# Recognition of a PqqD family protein by a minibinder

The target is a PqqD family protein of the HPr-rel-A system from Alphaproteobacteria, possibly a single domain of it.

Target sequence: MSAGPNNDDWVWVANPDHYILHEIGDSTFAFSRVSGTTHMLNLVSRAMLDYLAEHPKTLTQIIAGFAAYLEVPPEECPSGVVRRLFGELDEVGLVERVEP

Starting binder sequence: MKKKKSEKKIQILISLMRYLVRQLEKEIDEEDEKALYKIKDFLMKEFDLSDETKKELEKIMKKVSKIAKKWKNN

Predicted complex (target, then binder):
């Protein structure tokens, strides 16, 4: 679990100034200036990154809103999947906690 | 155009399905399995899918069935 224990108070964002993206086909290669590493993002992970780049959000807001962002019924994006997609971006330094 | 935007959404949803399959391979989860069937049904109902895309969906769902059967037998 990548999020801290008080995820209701934590606000997260993807800051485009802190990563470099390069698209090849349906894949996005993302270099994080924070971690110094390059990661391949599939389309759904890239969608999560873009969602987080629009506005700072709490994890609760991310979980509640991601299905609507994709324009699909919420039952197609189980909360556990949304948490895992978010957590993978956090692990590789593509998302950041913002001061509450 | 409409077709181009619909194709992007289709591919994002297939990407989500593939992600869910990878999770099921690691650990069976009824919620993930149900989501896979619902995404497949949504795609088949809401979009005019190419034959290539329909074949891809069939492959994904056969893999899901095989994974679920393996877990049931263990």
């Amino acid at each position: 679990m990548s999020a801290g224990p008080n995820n209701d108070d934590w606000v997260w964002v993807a800051n485009p100034d802190h990563y470099i993206l390069h698209e090849i086909g349906d894949s996005t290669f993302a270099f994080s200036r924070v971690s110094g590493t390059t990661h391949m993002l599939n389309l759904v992970s890239r969608a999560m990154l873009d969602y987080l780049a629009e506005h700072p959000k709490t994890l609760t807001q991310i979980i509640a809103g991601f299905a609507a962002y994709l324009e699909v019924p919420p039952e197609e994006c189980p909360s556990g999947v949304v948490r895992r997609l978010f957590g993978e971006l956090d692990e590789v330094g593509l998302v950041e906690r913002v001061e509450p | 155009m409409k077709k181009k935007k619909s194709e992007k959404k289709i591919q994002i949803l297939i990407s989500l399905m593939r992600y869910l399959v990878r999770q099921l391979e690691k650990e069976i989860d009824e919620e993930d399995e149900k989501a896979l069937y619902k995404i497949k049904d949504f795609l088949m109902k809401e979009f005019d899918l190419s034959d290539e895309t329909k074949k891809e969906l069939e492959k994904i769902m056969k893999k899901v069935s095989k994974i679920a059967k393996k877990w049931k037998n263990n």

All structures and effects on binding described here come from computation, and none was measured by experiment.

## The target's 71–78 loop and its flanks

The short version for F42→R in the binder's second helix: much better predicted binding. F42 rests against V72 and P73 in a target loop. Arginine gives up V72, keeps P73 and reaches the target's E76, forming a salt bridge. Its long stem can still cover the proline while its charged tip meets the acid, which probably explains the gain. This design becomes the template, the best so far, on which further changes are made and judged.

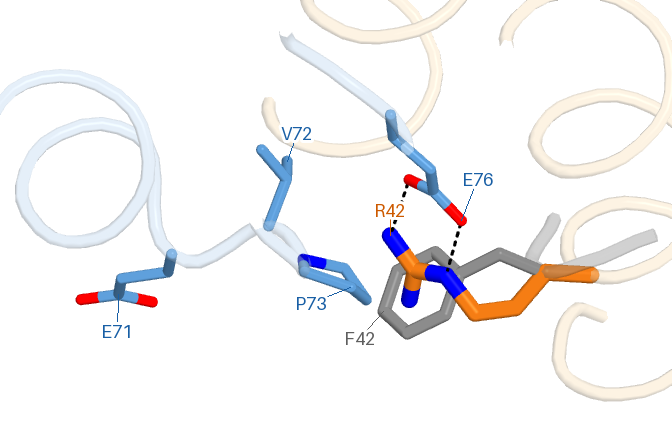
F42→R beside the target's E71, V72, P73 and E76, with the old side chain gray, the new one orange and target residues blue. Throughout, dashed lines are the polar contacts of just the one model drawn; the text goes by what most predictions agree on, which may be fewer bonds.

After L20→A/Q23→M/D32→F/I39→V, the binder is predicted to show a large loss in affinity relative to the template. Alanine at 20 no longer reaches the target's V81, and methionine at 23 lies along the target's R84 without glutamine's hydrogen bond. F32 gains contact with the target's G80, V81 and R84, while V39 stays on E76. The lost nonpolar cover and hydrogen bond may outweigh what the ring adds, though no single change can be blamed.

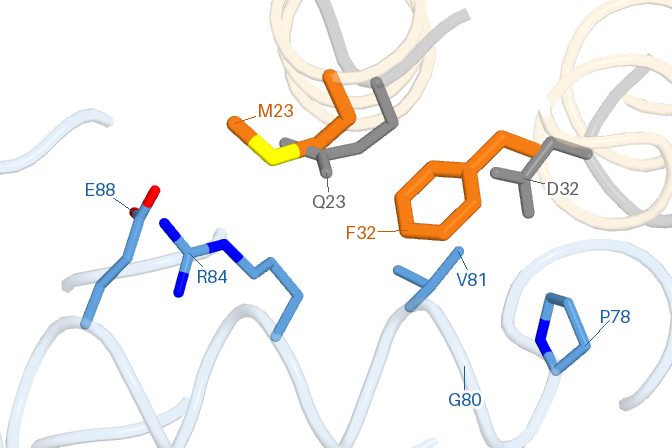
D32→F and Q23→M with the target's P78, G80, V81, R84 and E88.

Looking at L16→A/Y19→N/Q23→H/E31→A, the computed binding verdict is strongly unfavorable. The binder can no longer be placed reliably, so only the old contacts are informative. Y19 covers the target's V81, R84, L85 and E88, and Q23 hydrogen-bonds to R84. L16 lies lightly against the target's V44, E76 and V81, and E31 against P78. Removing so much side-chain bulk together plausibly leaves too little to seat the binder.

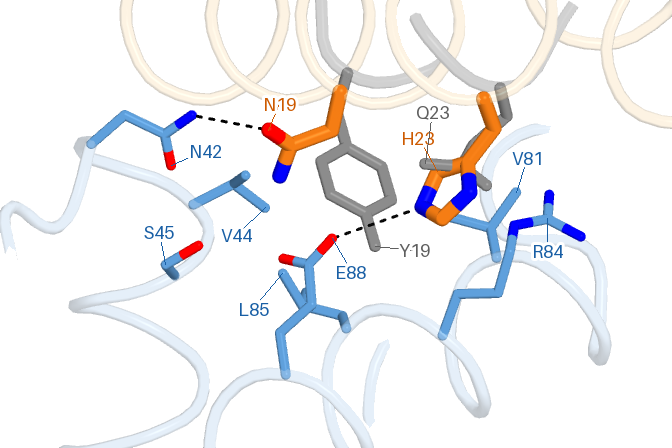
Y19→N and Q23→H near the target's V44, V81, R84, L85 and E88.

The short version for L13→M: no expected change in binding. Leucine, in the binder's first helix, rests on the target's V72, whereas the more flexible methionine only grazes V72 and E76. A snug fit here seems to matter little, at least between nonpolar residues of similar size. The template keeps leucine.

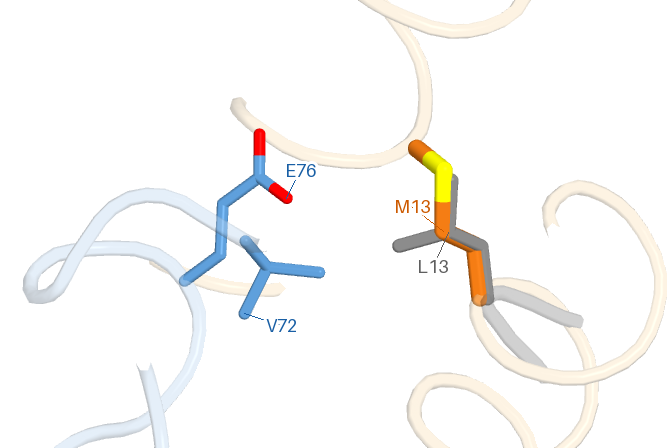
L13→M beside the target's V72 and E76.

After K5→E/Q23→L/R42→F/S65→D, the binder is expected to lose affinity relative to the template. Binder positions 5 and 65 have no lasting contact with the target, before or after. L23 touches the target's V81 and R84 but cannot hydrogen-bond, and F42 touches V72, P73 and E76 without a salt bridge. The return to phenylalanine is a natural suspect, since it undoes the first design's change, but the others may contribute.

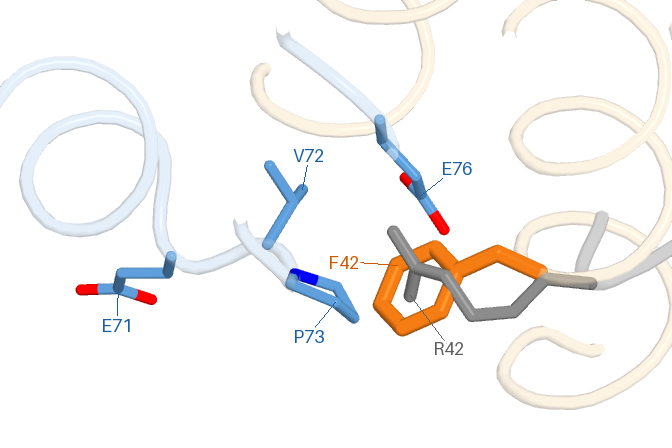
R42→F beside the target's E71, V72, P73 and E76.

Looking at E31→Q, the predicted binding verdict is neutral. Both side chains lean on the target's P78, which offers no charged partner, so the acid's charge appears dispensable. The binder's L13 and R42 slip off the target's V72 and P73, respectively, at no evident cost. E31 is retained.

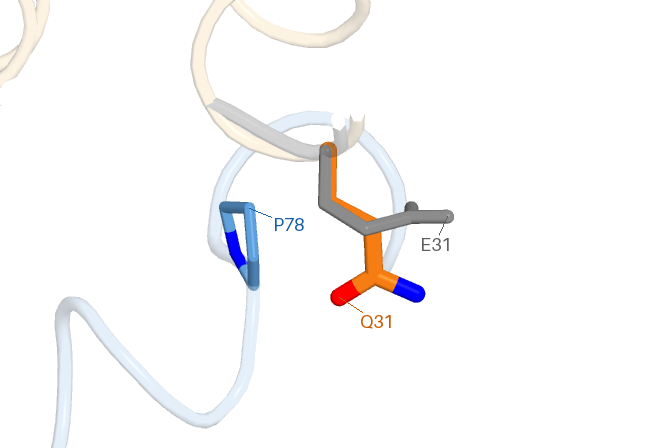
E31→Q next to the target's P78.

## The helix bearing V81, R84 and E88, and its surroundings

The short version for L13→G/Q23→K/E31→T/A35→G: much worse predicted binding. G13 loses the target's V72, T31 loses P78, and G35 loses both E76 and P78. K23 trades a hydrogen bond with the target's R84 for a glancing contact between like-charged residues. Glycines also tend to destabilize helices. The binder's I12 and L16 find new contacts, but these apparently cannot offset the combined losses.

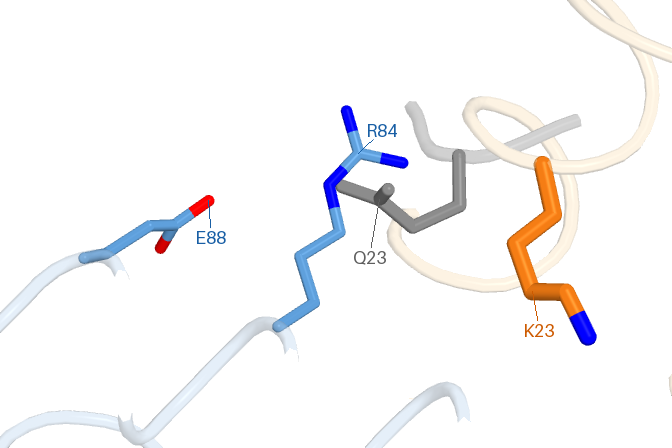
Q23→K near the target's R84 and E88.

After K8→R/Q11→R/Q23→E/D32→Y, the binder is predicted to gain affinity over the template. R11 forms a salt bridge with the target's loop residue D26, which glutamine only brushes. Where D32 makes faint contact, Y32 spreads over the target's P78, G80 and V81 and hydrogen-bonds to the V81 backbone. Glycine's lack of a side chain leaves room for such a ring.

R8 merely skims the target's L43, and E23 stays against R84 but loses the hydrogen bond and sits near the like-charged E88. R11 and Y32 look the likeliest contributors, although neither is tested alone. All four changes enter the template.

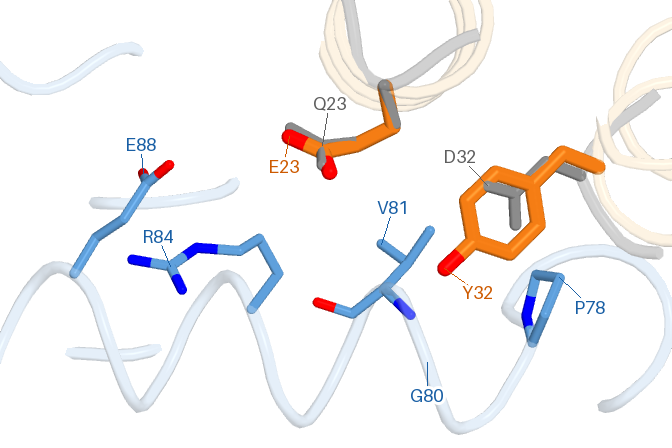
D32→Y and Q23→E with the target's P78, G80, V81, R84 and E88.

Looking at I39→L, the modelled binding verdict is neutral. Either isomer lies against the target's E76, so the position of the branch seems unimportant. Elsewhere, the binder's E23 gains a salt bridge with the target's R84, and its K9 loses a hydrogen bond to the backbone of the target's E71. Isoleucine stays in the template.

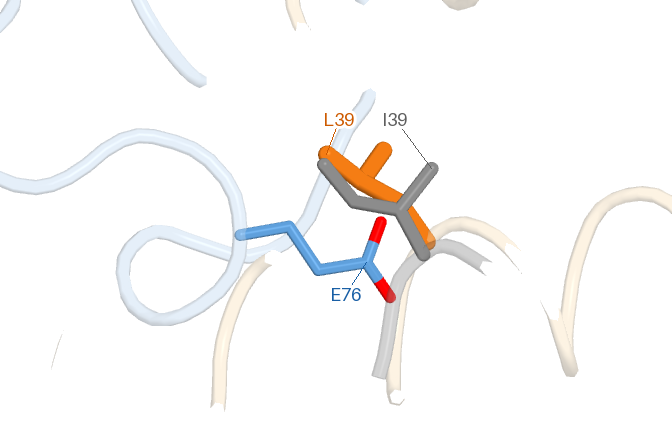
I39→L against the target's E76.

The short version for R22→I: binding is expected to worsen. Arginine, in the binder's first helix, forms a salt bridge with the target's E88, whereas isoleucine can only lean on R84. New polar links appear from the binder's S15 and E23 to the target's N42 and R84, respectively, yet do not make up the difference. Because the change comes alone, it is good evidence that the charge pair with E88 is useful.

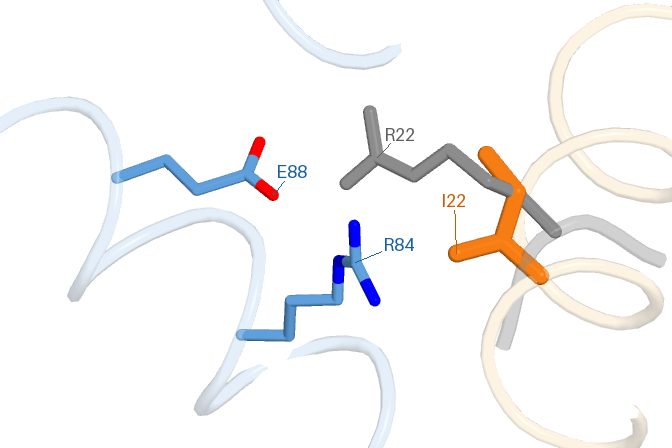
R22→I near the target's R84 and E88.

After L13→F/L16→Q/R22→H/Y32→D, the binder is expected to fall far below the template in affinity. F13 keeps contact with the target's V72. Q16 hydrogen-bonds to the backbone of the target's E76 but abandons leucine's nonpolar contacts with V44 and C77. H22 loses the link to the target's E88, and D32 exchanges tyrosine's broad footprint for a salt bridge with R84. Together, these results suggest that new polar bonds poorly replace close nonpolar contact here.

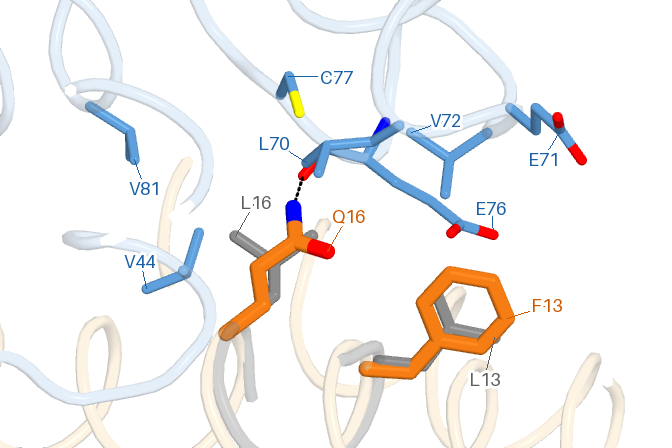
L16→Q and L13→F among target residues including V44, V72, E76 and C77.

## E76 and the nonpolar patch around V81

Looking at R42→L, the computed binding verdict is unfavorable. Leucine still touches the target's E76, but loses both the salt bridge and the contact with P73. Phenylalanine and leucine have now each fared worse than arginine in a one-change comparison, which suggests that this site rewards length and positive charge over a purely nonpolar side chain.

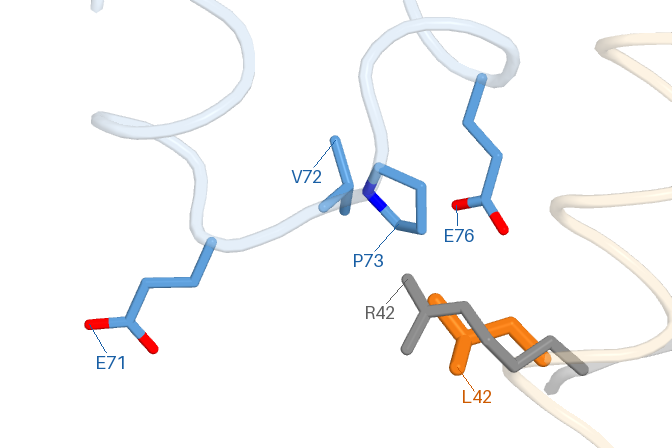
R42→L beside the target's E71, V72, P73 and E76.

The short version for Y19→V: predicted binding stays about as it is. Tyrosine touches the target's V44, V81, R84, L85 and E88, and hydrogen-bonds to E88. Valine retains only L85, and the binder's L13 and S15 lose contacts too. The contacts do not explain why this costs so little, a reminder that an extensive footprint need not be an essential one. The template keeps tyrosine.

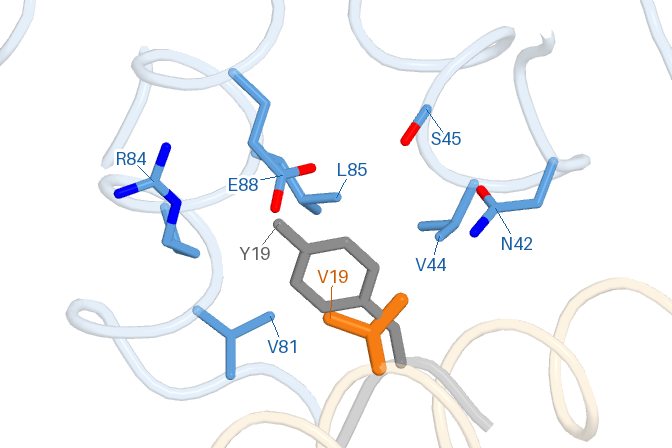
Y19→V near the target's V44, V81, R84, L85 and E88.

After R11→Q/Y32→D/R42→F/E56→K, the binder is predicted to suffer a large drop in affinity from the template. Q11 and F42 give up the salt bridges to the target's D26 and E76. D32 pairs with the target's R84 but leaves P78, G80 and V81, while binder position 56 stays out of contact. Three of the changes reverse earlier adopted ones, which supports their joint value without ranking them.

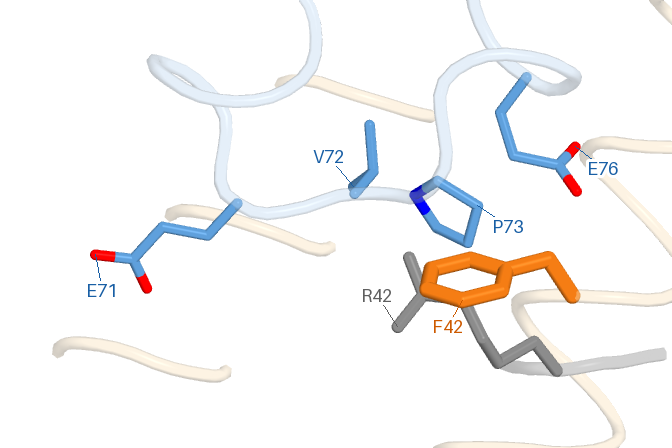
R42→F with the target's E71, V72, P73 and E76.

Looking at Y19→V/I39→L/M44→Y/A68→V, the predicted binding verdict is favorable. V19 sits on the target's V81 and L85, a nonpolar match smaller than tyrosine's, and L39 stays against E76, now joined by the binder's K38. Binder positions 44 and 68 make no steady contact with the target in either form. Since Y19→V and I39→L are each neutral alone, the gain may reflect their combination or an indirect effect on the binder's fold; the contacts do not settle it. All four changes pass into the template.

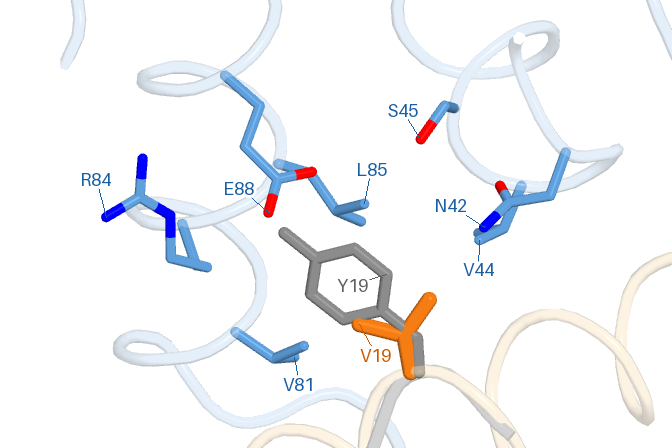
Y19→V among target residues including V44, V81, L85 and E88.

## The faces of the binder's first two helices

The short version for E23→Q/Y32→W/A35→K/L39→W: binding is predicted to be much weaker. Q23 only grazes the target's R84, which glutamate lies against. W32 keeps the target's P78 but lacks tyrosine's G80 contact and hydrogen bond to the V81 backbone. K35 leaves alanine's place against the target's E76 and P78 and just brushes E75, while W39 remains on E76. Three larger side chains on one helix may prevent close approach, and the binder's K9 does lose its salt bridge to the target's E71.

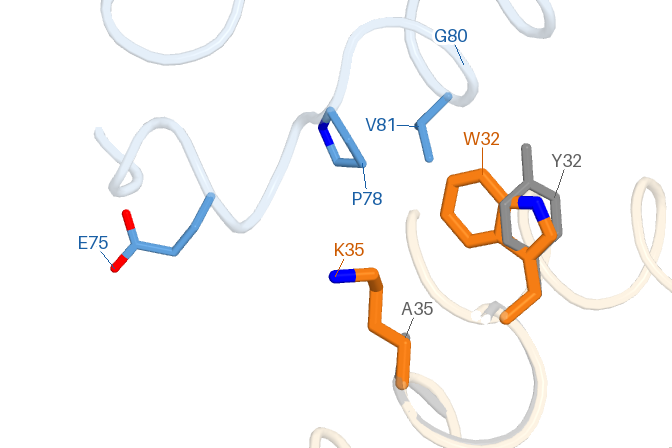
Y32→W and A35→K with the target's E75, P78, G80 and V81, the old binder laid onto the new pose.

After L16→V/V19→N/L39→Y/R42→N, the binder is expected to show far less affinity than the template. No trustworthy bound arrangement emerges. In the template, L16 and V19 between them cover the target's V44, C77, V81 and L85, while L39 and R42 meet E76. A shorter residue at 16, a polar one at 19 and an uncharged one at 42 probably undermine both regions at once; the part played by Y39 is unknown.

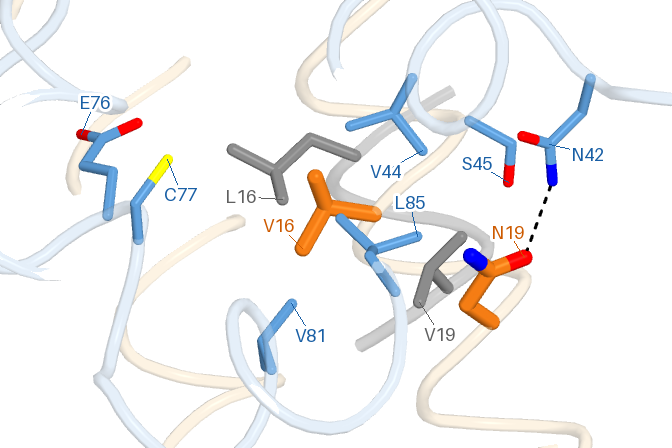
L16→V and V19→N among target residues including V44, C77, V81 and L85.

Looking at R11→L/R22→N/L39→A/R42→K, the modelled binding verdict is heavily unfavorable. Again the binder finds no dependable position. The replaced arginines form the template's salt bridges to the target's D26, E88 and E76, respectively, and L39 also lies against E76. Lysine preserves the charge at 42, but amid these other changes the design cannot show whether it would substitute for arginine.

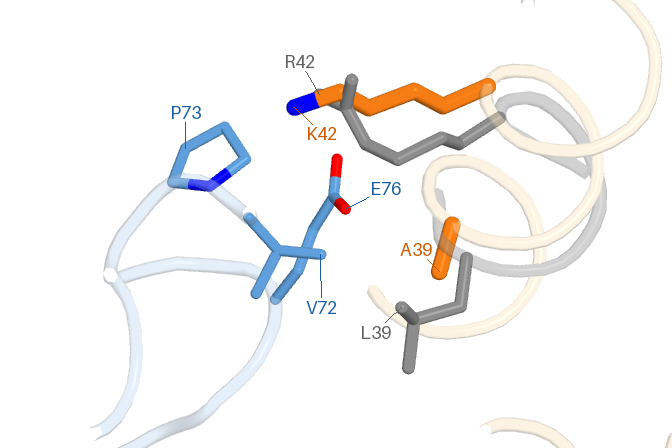
R42→K and L39→A with the target's V72, P73 and E76, the variant laid onto the earlier design's pose.

The short version for L20→E: far worse predicted binding. Leucine fits against the target's P78 and V81, and with glutamate the modelled complex becomes too uncertain to interpret. Pressing a carboxylate against these nonpolar residues would strip away its water without supplying a partner. That one change has such an effect suggests this position needs to stay hydrophobic.

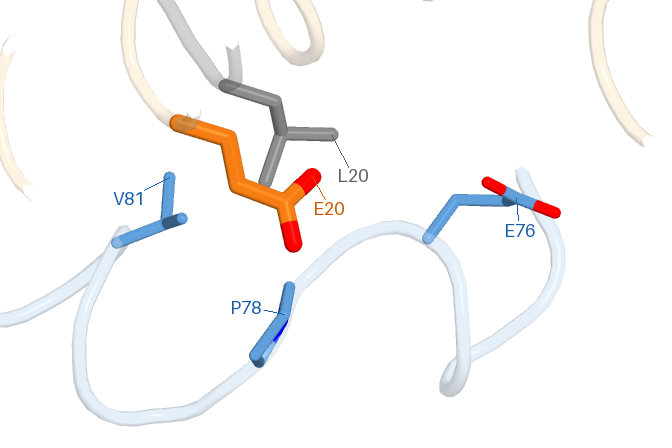
L20→E near the target's E76, P78 and V81.

## What the target asks of a binder

The best design overall carries K8→R/Q11→R/Y19→V/Q23→E/D32→Y/I39→L/F42→R/M44→Y/A68→V. It has a confidently modelled interface and is predicted to bind far better than the starting binder.

Final binder sequence: MKKKKSERKIRILISLMRVLVRELEKEIDEEYEKALYKLKDRLYKEFDLSDETKKELEKIMKKVSKIVKKWKNN

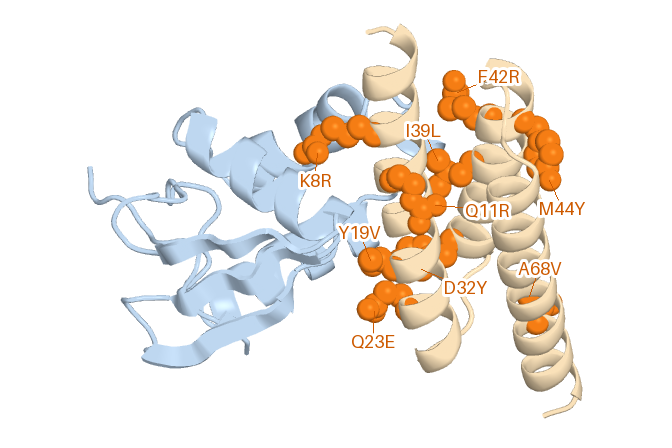
The final complex, with the target pale blue, the binder pale orange and side chains that differ from the start as orange spheres.

The predictions favor a nonpolar center bordered by positive charges. At the center, binder position 20 wants a hydrophobic residue such as leucine against the target's P78 and V81. On evidence from combined changes, they also favor leucine at 16 against V44, C77 and V81, a small alanine at 35, and tyrosine at 32, which covers P78 and G80 and hydrogen-bonds to the V81 backbone.

At the border, they favor arginine at binder positions 42 and 22, pairing with the target's E76 and E88, each supported by a change made alone. Arginine at 11, opposite the target's D26, probably helps as well. Binder positions 13, 19, 31 and 39 are more forgiving, accepting leucine or methionine, tyrosine or valine, glutamate or glutamine, and isoleucine or leucine, respectively.

The changes to avoid, by these predictions, are an acid at 20 and nonpolar replacements for the arginines at 22 and 42. Less certainly, a binder should also avoid shrinking the nonpolar center or making it polar, placing glycine in the contacting helices, and crowding the second helix with bulky side chains.